Mutating a nanobody against an Asticcacaulis machinosus endonuclease domain-containing protein

The target is an endonuclease domain-containing protein from Asticcacaulis machinosus, possibly a single domain of it.

Target sequence: MTNDMRCAAKALRADMSLPEMLVWTRLKQRIIGRPVFRRQYPIGPYVADFYCSRARLVIEIDGMAHDIGDRPERDIIRDKWLRDKGLEVYRIQATDVLANPVEVVEGIIVVTLNRLKLFTP

Starting nanobody, numbered sequentially like the target: QVQLVESGGGLVQAGASLRLSCAASGSSSGSIIVRAGWYRQAPGKQRELVAAIRIIRNSTNYADSVKGRFTISRDRAKNMVYLQMNSLKPEDTAVYYCNFYTATTTSPQRSWGQGTQVTVSS

Computed backbone of the complex, before any changes:
């Protein structure tokens, strides 16, 4: 059983999509110097896929089933609401997660650490 | 909007060396390189990975056909990535492309260069 197949089974048990599970299994590790993330975190009227409170950073996975219609408008409204509260949104694509989850997670960690510098004298 | 420009290709004899360079232009100040790689494509063949560097982990990996002959490296201050190619063989003849995976403040970006030709004659 490959690592991806094990993640798929875990996602079914945890009610998570495969891209979400591939990211979470790598983000949840408690490593010294790594930012701490929460998943499925409620913020006002929204639920963030992942959230780092110290960096004030929301991570969102866009699905492969992008609707053809008006999908950007909902994201614009939510992102503006979050930014008005002092949060930022880092948006990743599910297809990129499926192709190379390690690379995507390294990007999340880099952005989060860089943003933490804004809050540390 | 980030564009990558490769340089350093050319025509050389077997056994020679070349150094390819990859520079980003038009980049935003907030972009951070996460992973960089060199790929090559010979006529009629699929594009293949030659070498990659994971910037945060500072680790490298290479195609078996180039191990011991090619070295990927970067210049942090200049935001440049290099491929040192030693002991070149005719089978190394290809167009070489660099590829960056970068993280901006709001999303990642993947950028490809337009390629530089390397031709190795016997």

Every verdict on binding comes from scoring a predicted interface, so structures and outcomes alike are computed, not measured.

1. T105P changes a residue in the binder's CDR3 loop that only grazes target Glu88, Val89, Tyr90 and Val111. Predicted affinity rises, and this design becomes the reference, the running best on which trials are built and judged. Pro105 keeps those light contacts, and neighbouring Thr106 now rests against target Glu88. Proline restricts the backbone, so it may steady the loop in a useful shape.

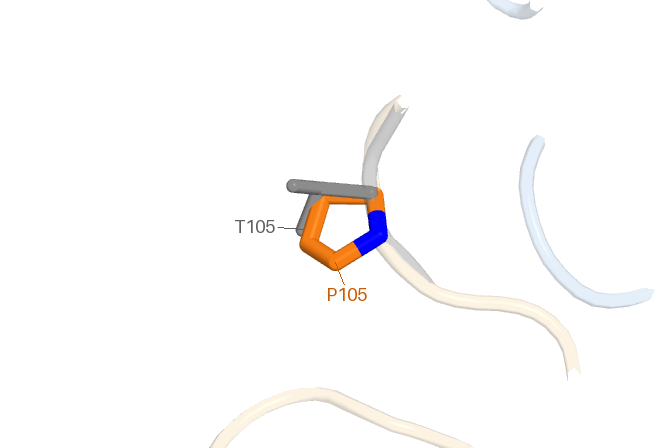
T105P, with the old side chain gray and the new one orange; target residues, blue in close-ups, are too distant to appear here. Here and below, any dashes link polar atoms that lie close in one sampled model; some don't hold up in repeat predictions, and the text doesn't count them.

2. I33L/I55S/S59G alters CDR1 and CDR2 residues that have no stable contact with the target. The predicted effect is positive, and all three mutations join the reference. The new residues make no lasting contact either, so direct interactions do not explain the gain, and no single mutation can be credited.

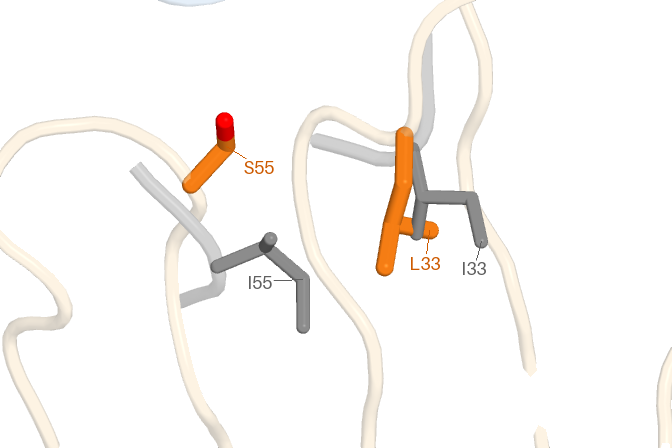
I55S and I33L, with no target residue near enough to draw.

3. I56L/R57G changes binder Ile56, which lies against target Glu106 and Val110, and Arg57, which has no steady partner in the reference. Predicted binding is improved, and the pair is carried forward. Leu56 keeps both contacts and also reaches target Ile109, suggesting a better fit to the helix's hydrophobic patch. Removing Arg57, which in the starting design paired with target Glu106 but lay near the like-charged Arg34, may also contribute.

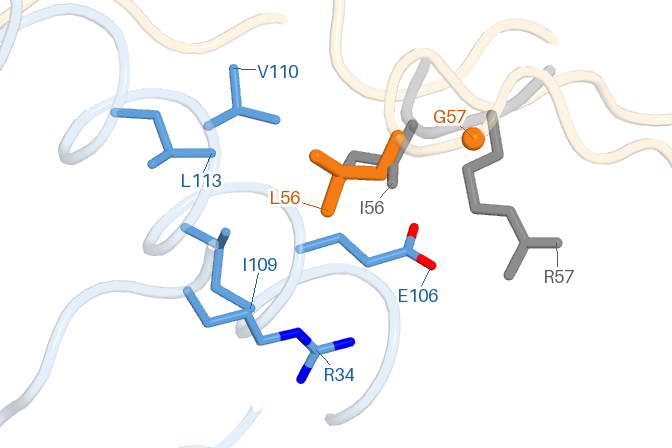
I56L/R57G beside target Arg34, Glu106, Ile109, Val110 and Leu113.

4. R35E reverses the charge of a CDR1 residue that leans on target Glu103. The result is a predicted loss, so the reference stands. Glu35 puts a carboxylate close to that of Glu103, and binder Leu56 loses its contact with target Glu106. Repulsion between the acids is the likely cause.

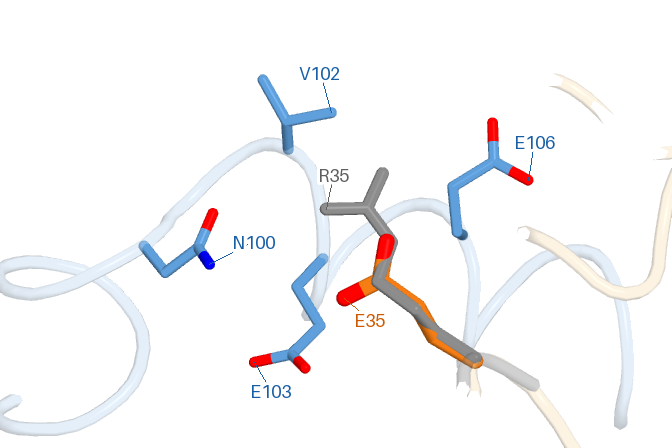
R35E with target Asn100, Val102, Glu103 and Glu106.

5. I32V/Y101I/P108I changes three packing residues: binder Ile32 meets target Val110 and Asn114, Tyr101 meets target Glu103, and Pro108 meets target Tyr90 and Ile92. Predicted affinity falls sharply, and the mutations are dropped. The binder cannot be placed reliably, so there are no new contacts to read. Disturbing the helix and strand contacts together may remove too much support.

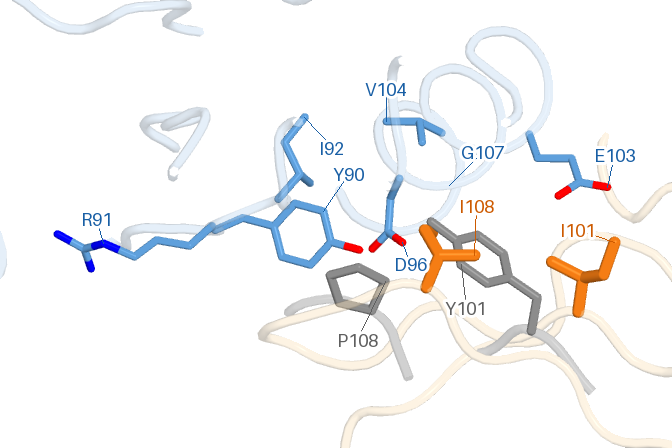
P108I and Y101I among target residues including Tyr90, Ile92, Glu103 and Val104.

6. Y101L/S107F/R110L replaces two binder partners of target Glu103, the packing Tyr101 and the salt-bridging Arg110, along with Ser107, which brushes target Tyr90 and Arg91. A large predicted loss follows, and the reference is kept. No trustworthy bound arrangement emerges. Leucines offer a carboxylate neither charge nor hydrogen bonds, a plausible cause, though the bulk of Phe107 could also matter.

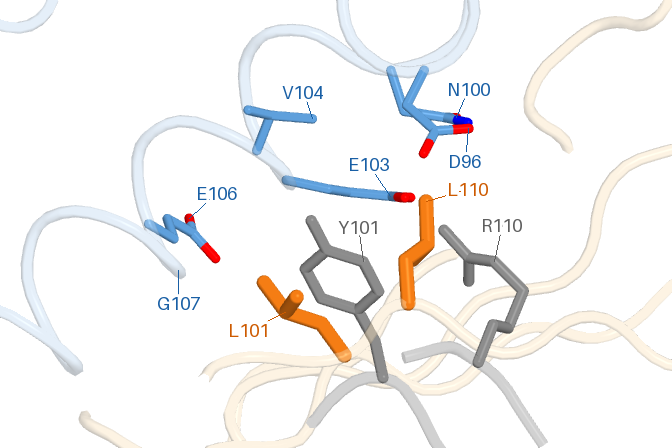
Y101L and R110L near target residues including Asp96, Asn100 and Glu103.

7. S31T/P105V/Q109S changes binder Ser31 and Gln109, both without steady contacts, and Pro105, which skims target Glu88, Val89, Tyr90 and Val111. Predicted binding is essentially unchanged, so the reference stays. Val105 settles against target Glu88 while binder Thr106 loses that contact, an exchange that may roughly balance.

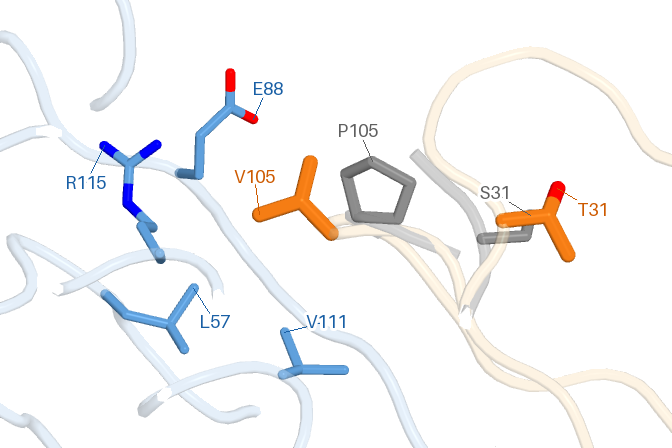
P105V and S31T with target Leu57, Glu88, Val111 and Arg115.

8. P105M/R110H replaces the binder's lightly touching proline and the arginine that forms a salt bridge with target Glu103. The predicted effect is negative, and neither mutation is kept. His110 makes a hydrogen bond to Glu103, Met105 grazes target Arg115 instead of Val111, and binder Thr106 leaves target Glu88. A mostly neutral histidine is probably a poorer partner for the acid, although losing the proline may contribute.

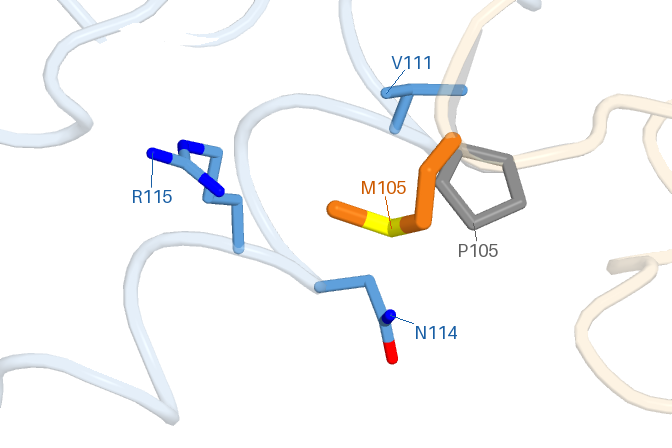
P105M beside target Val111, Asn114 and Arg115.

9. I32F enlarges a CDR1 residue that sits against target Val110 and Asn114. Predicted affinity holds about level, and the reference retains isoleucine. Phe32 packs against Asn114 alone. The position seems to tolerate a ring without profiting from it.

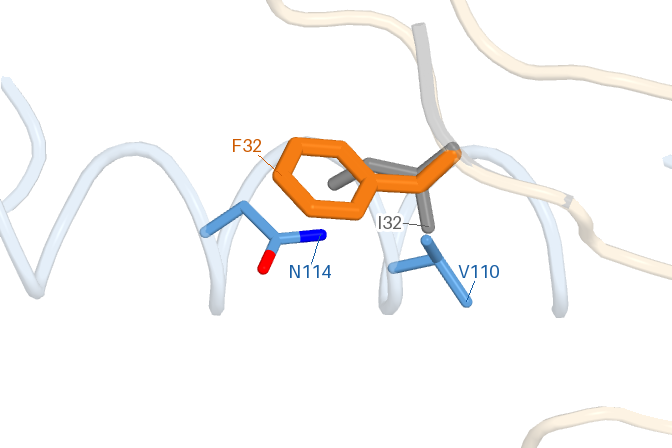
I32F next to target Val110 and Asn114.

10. Y101F/T106I removes hydroxyls from binder Tyr101, which contacts target Glu103, and Thr106, which touches target Glu88 and shares a backbone hydrogen bond with target Arg91. Predicted binding is reduced, and the pair is set aside. Those contacts all survive, and Phe101 adds target Val104, so they do not explain the loss. One or both hydroxyls may suit these acidic surroundings.

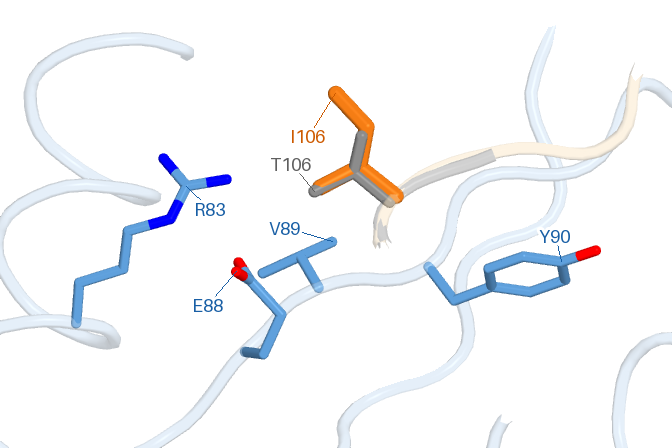
T106I with target Arg83, Glu88, Val89 and Tyr90.

11. Y101N puts a small amide in place of the binder ring lying against target Glu103. This brings a predicted loss, and tyrosine stays. Asn101 forms a hydrogen bond to Glu103 but no longer packs against it. The bond apparently cannot make up for the ring's broad surface.

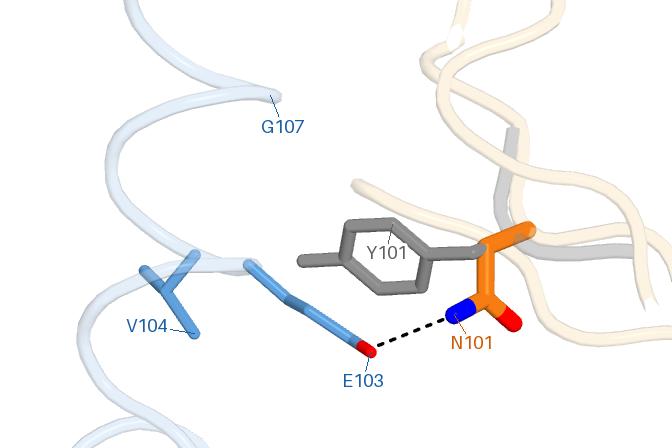
Y101N near target Glu103, Val104 and Gly107.

12. L56I/G59S/P105T restores three starting residues. In the reference, Leu56 contacts target Glu106, Ile109 and Val110, Gly59 has no steady partner, and Pro105 lightly meets the target strand and Val111. Predicted affinity falls, so the reversions are discarded. Ile56 touches the same residues as leucine, which suggests that reaching Ile109 is not the whole explanation for trial 3. Thr105 loses target Val111 and Thr106 loses target Glu88, perhaps reflecting a shift in the binder loop.

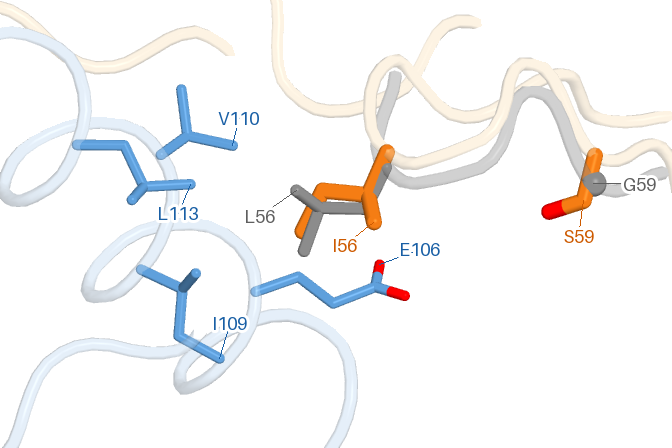
L56I and G59S with target Glu106, Ile109, Val110 and Leu113.

13. Y101W enlarges the binder ring that rests on target Glu103. The predicted effect is strongly negative, leaving the reference in place. Trp101 keeps Glu103 and adds target Asp96, so lost contact is not the explanation. The indole may fit awkwardly; taken with Y101N, this suggests that the site prefers tyrosine's size and shape.

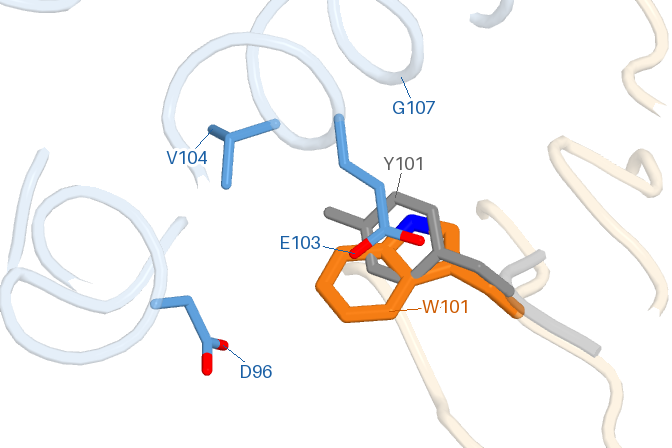
Y101W among target Asp96, Glu103, Val104 and Gly107.

14. G30L/T104D/T106S changes binder Gly30, which brushes target Asn114, Thr104, which brushes target Tyr90 and Val111, and Thr106, the partner of target Glu88 and Arg91. Predicted binding is reduced, and the set is dropped. Leu30 has no steady contact, Asp104 keeps the light ones, and Ser106 retains only the backbone bond. Placing a charge beside hydrophobic residues may be costly, as may losing glycine's flexibility.

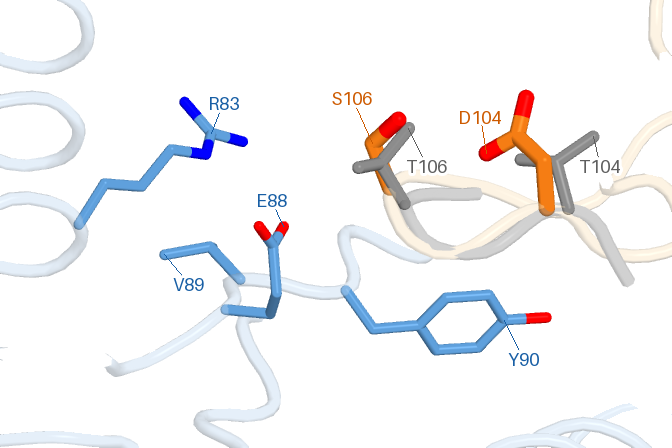
T106S and T104D with target Arg83, Glu88, Val89 and Tyr90.

15. R35K/T106L/S107V alters binder Arg35, against target Glu103, Thr106, against target Glu88 and bonded to Arg91, and Ser107, just touching target Tyr90 and Arg91. The trial gives a predicted loss and is not carried forward. Lys35 gains a salt bridge to Glu103, Leu106 keeps the backbone bond but loses Glu88, and Val107 touches as lightly as serine did. Hydrophobic side chains beside this partly charged strand may cost more than the bridge returns.

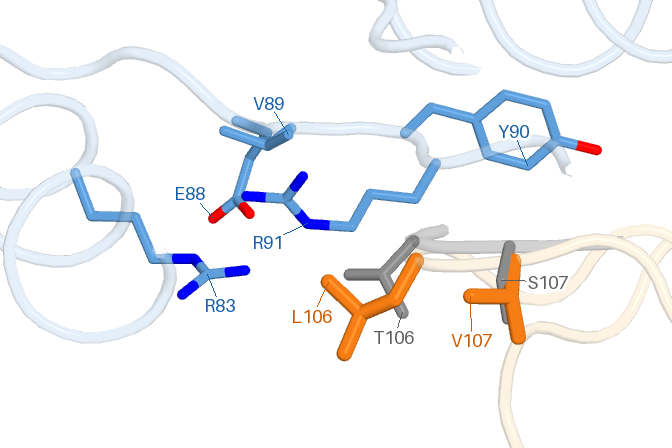
T106L and S107V along target Arg83, Glu88, Val89, Tyr90 and Arg91.

16. Y101F/T106V/S107T changes the binder ring on target Glu103 and the same two residues along the target strand from Glu88 to Arg91. Predicted affinity falls, and the reference holds. Phe101 and Val106 preserve their predecessors' contacts, and Thr107 adds a hydrogen bond to the Arg91 backbone, but binder Val34 parts from target Val110. As in trial 10, both 101 and 106 lose hydroxyls, so either could be responsible.

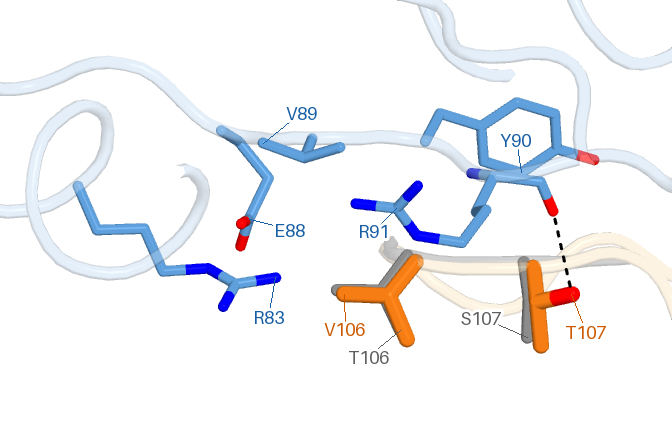
T106V and S107T beside target Arg83, Glu88, Val89, Tyr90 and Arg91.

17. T106S trims a methyl from the binder residue that touches target Glu88 and bonds to the Arg91 backbone. Predicted binding is about unchanged, and the reference keeps threonine. Ser106 holds the backbone bond but loses Glu88, while binder Ile32 and Ser55 gain target Phe119 and Tyr101 gains target Val104. The methyl seems dispensable or compensated, which points toward G30L or T104D as the trouble in trial 14.

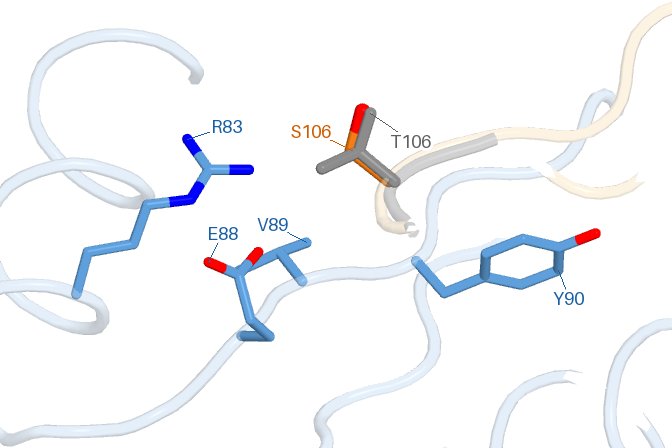
T106S near target Arg83, Glu88, Val89 and Tyr90.

18. L56Y/P105L/T106L enlarges binder Leu56, on target Glu106, Ile109 and Val110, together with the lightly touching Pro105 and with Thr106, on target Glu88 and Arg91. The predicted loss is large, and the mutations are rejected. Tyr56 contacts target Ile109 and Leu113, giving up Glu106 and Val110, and binder Val34 also loses Val110. Leu105 grazes target Arg115 instead of Glu88, and Leu106 keeps only the backbone bond. Although binder Tyr101 gains target Val104, the added bulk probably disturbs the fit around Val110.

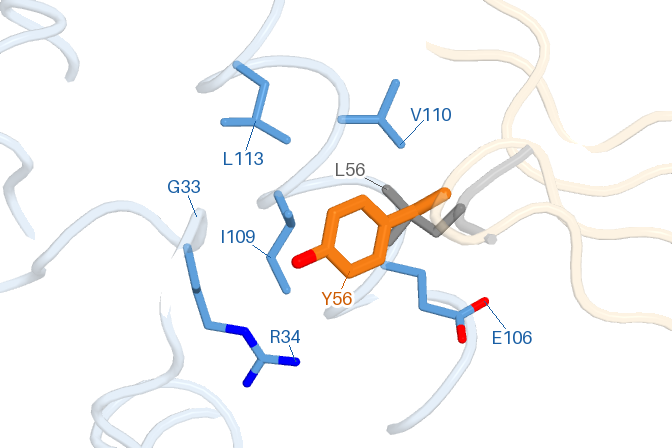
L56Y among target residues including Glu106, Ile109, Val110 and Leu113.

The best design overall is the reference from trial 3, carrying I33L/I55S/I56L/R57G/S59G/T105P. Its predicted binding is greatly improved over the start, and its interface is modelled with confidence.

Final sequence: QVQLVESGGGLVQAGASLRLSCAASGSSSGSILVRAGWYRQAPGKQRELVAAIRSLGNGTNYADSVKGRFTISRDRAKNMVYLQMNSLKPEDTAVYYCNFYTATPTSPQRSWGQGTQVTVSS

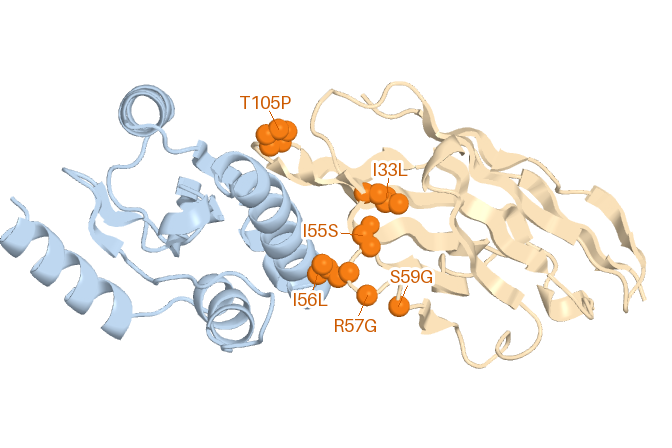
The final complex, with the target pale blue, the binder pale orange and side chains that differ from the start as orange spheres.

The predictions favor a binder that covers both the target's helix and its strand. On the helix, hydrophobic binder residues Ile32, Val34 and Leu56 gather around target Val110. The helix's acids appear to want positive partners: binder Arg54 pairs with target Glu106, and Arg110 with target Glu103, which binder Arg35 and Tyr101 also contact. On the strand, binder Ala103 and Pro108 cover target Tyr90, while position 106 bonds to the target Arg91 backbone and fares best with threonine or serine. Proline is favored over threonine at binder position 105.

The predictions argue against an acid at binder position 35 and against asparagine or tryptophan at 101. With less certainty, because these mutations came in groups, they also disfavor replacing Arg110, a hydrophobic side chain at 106 and a large ring at 56.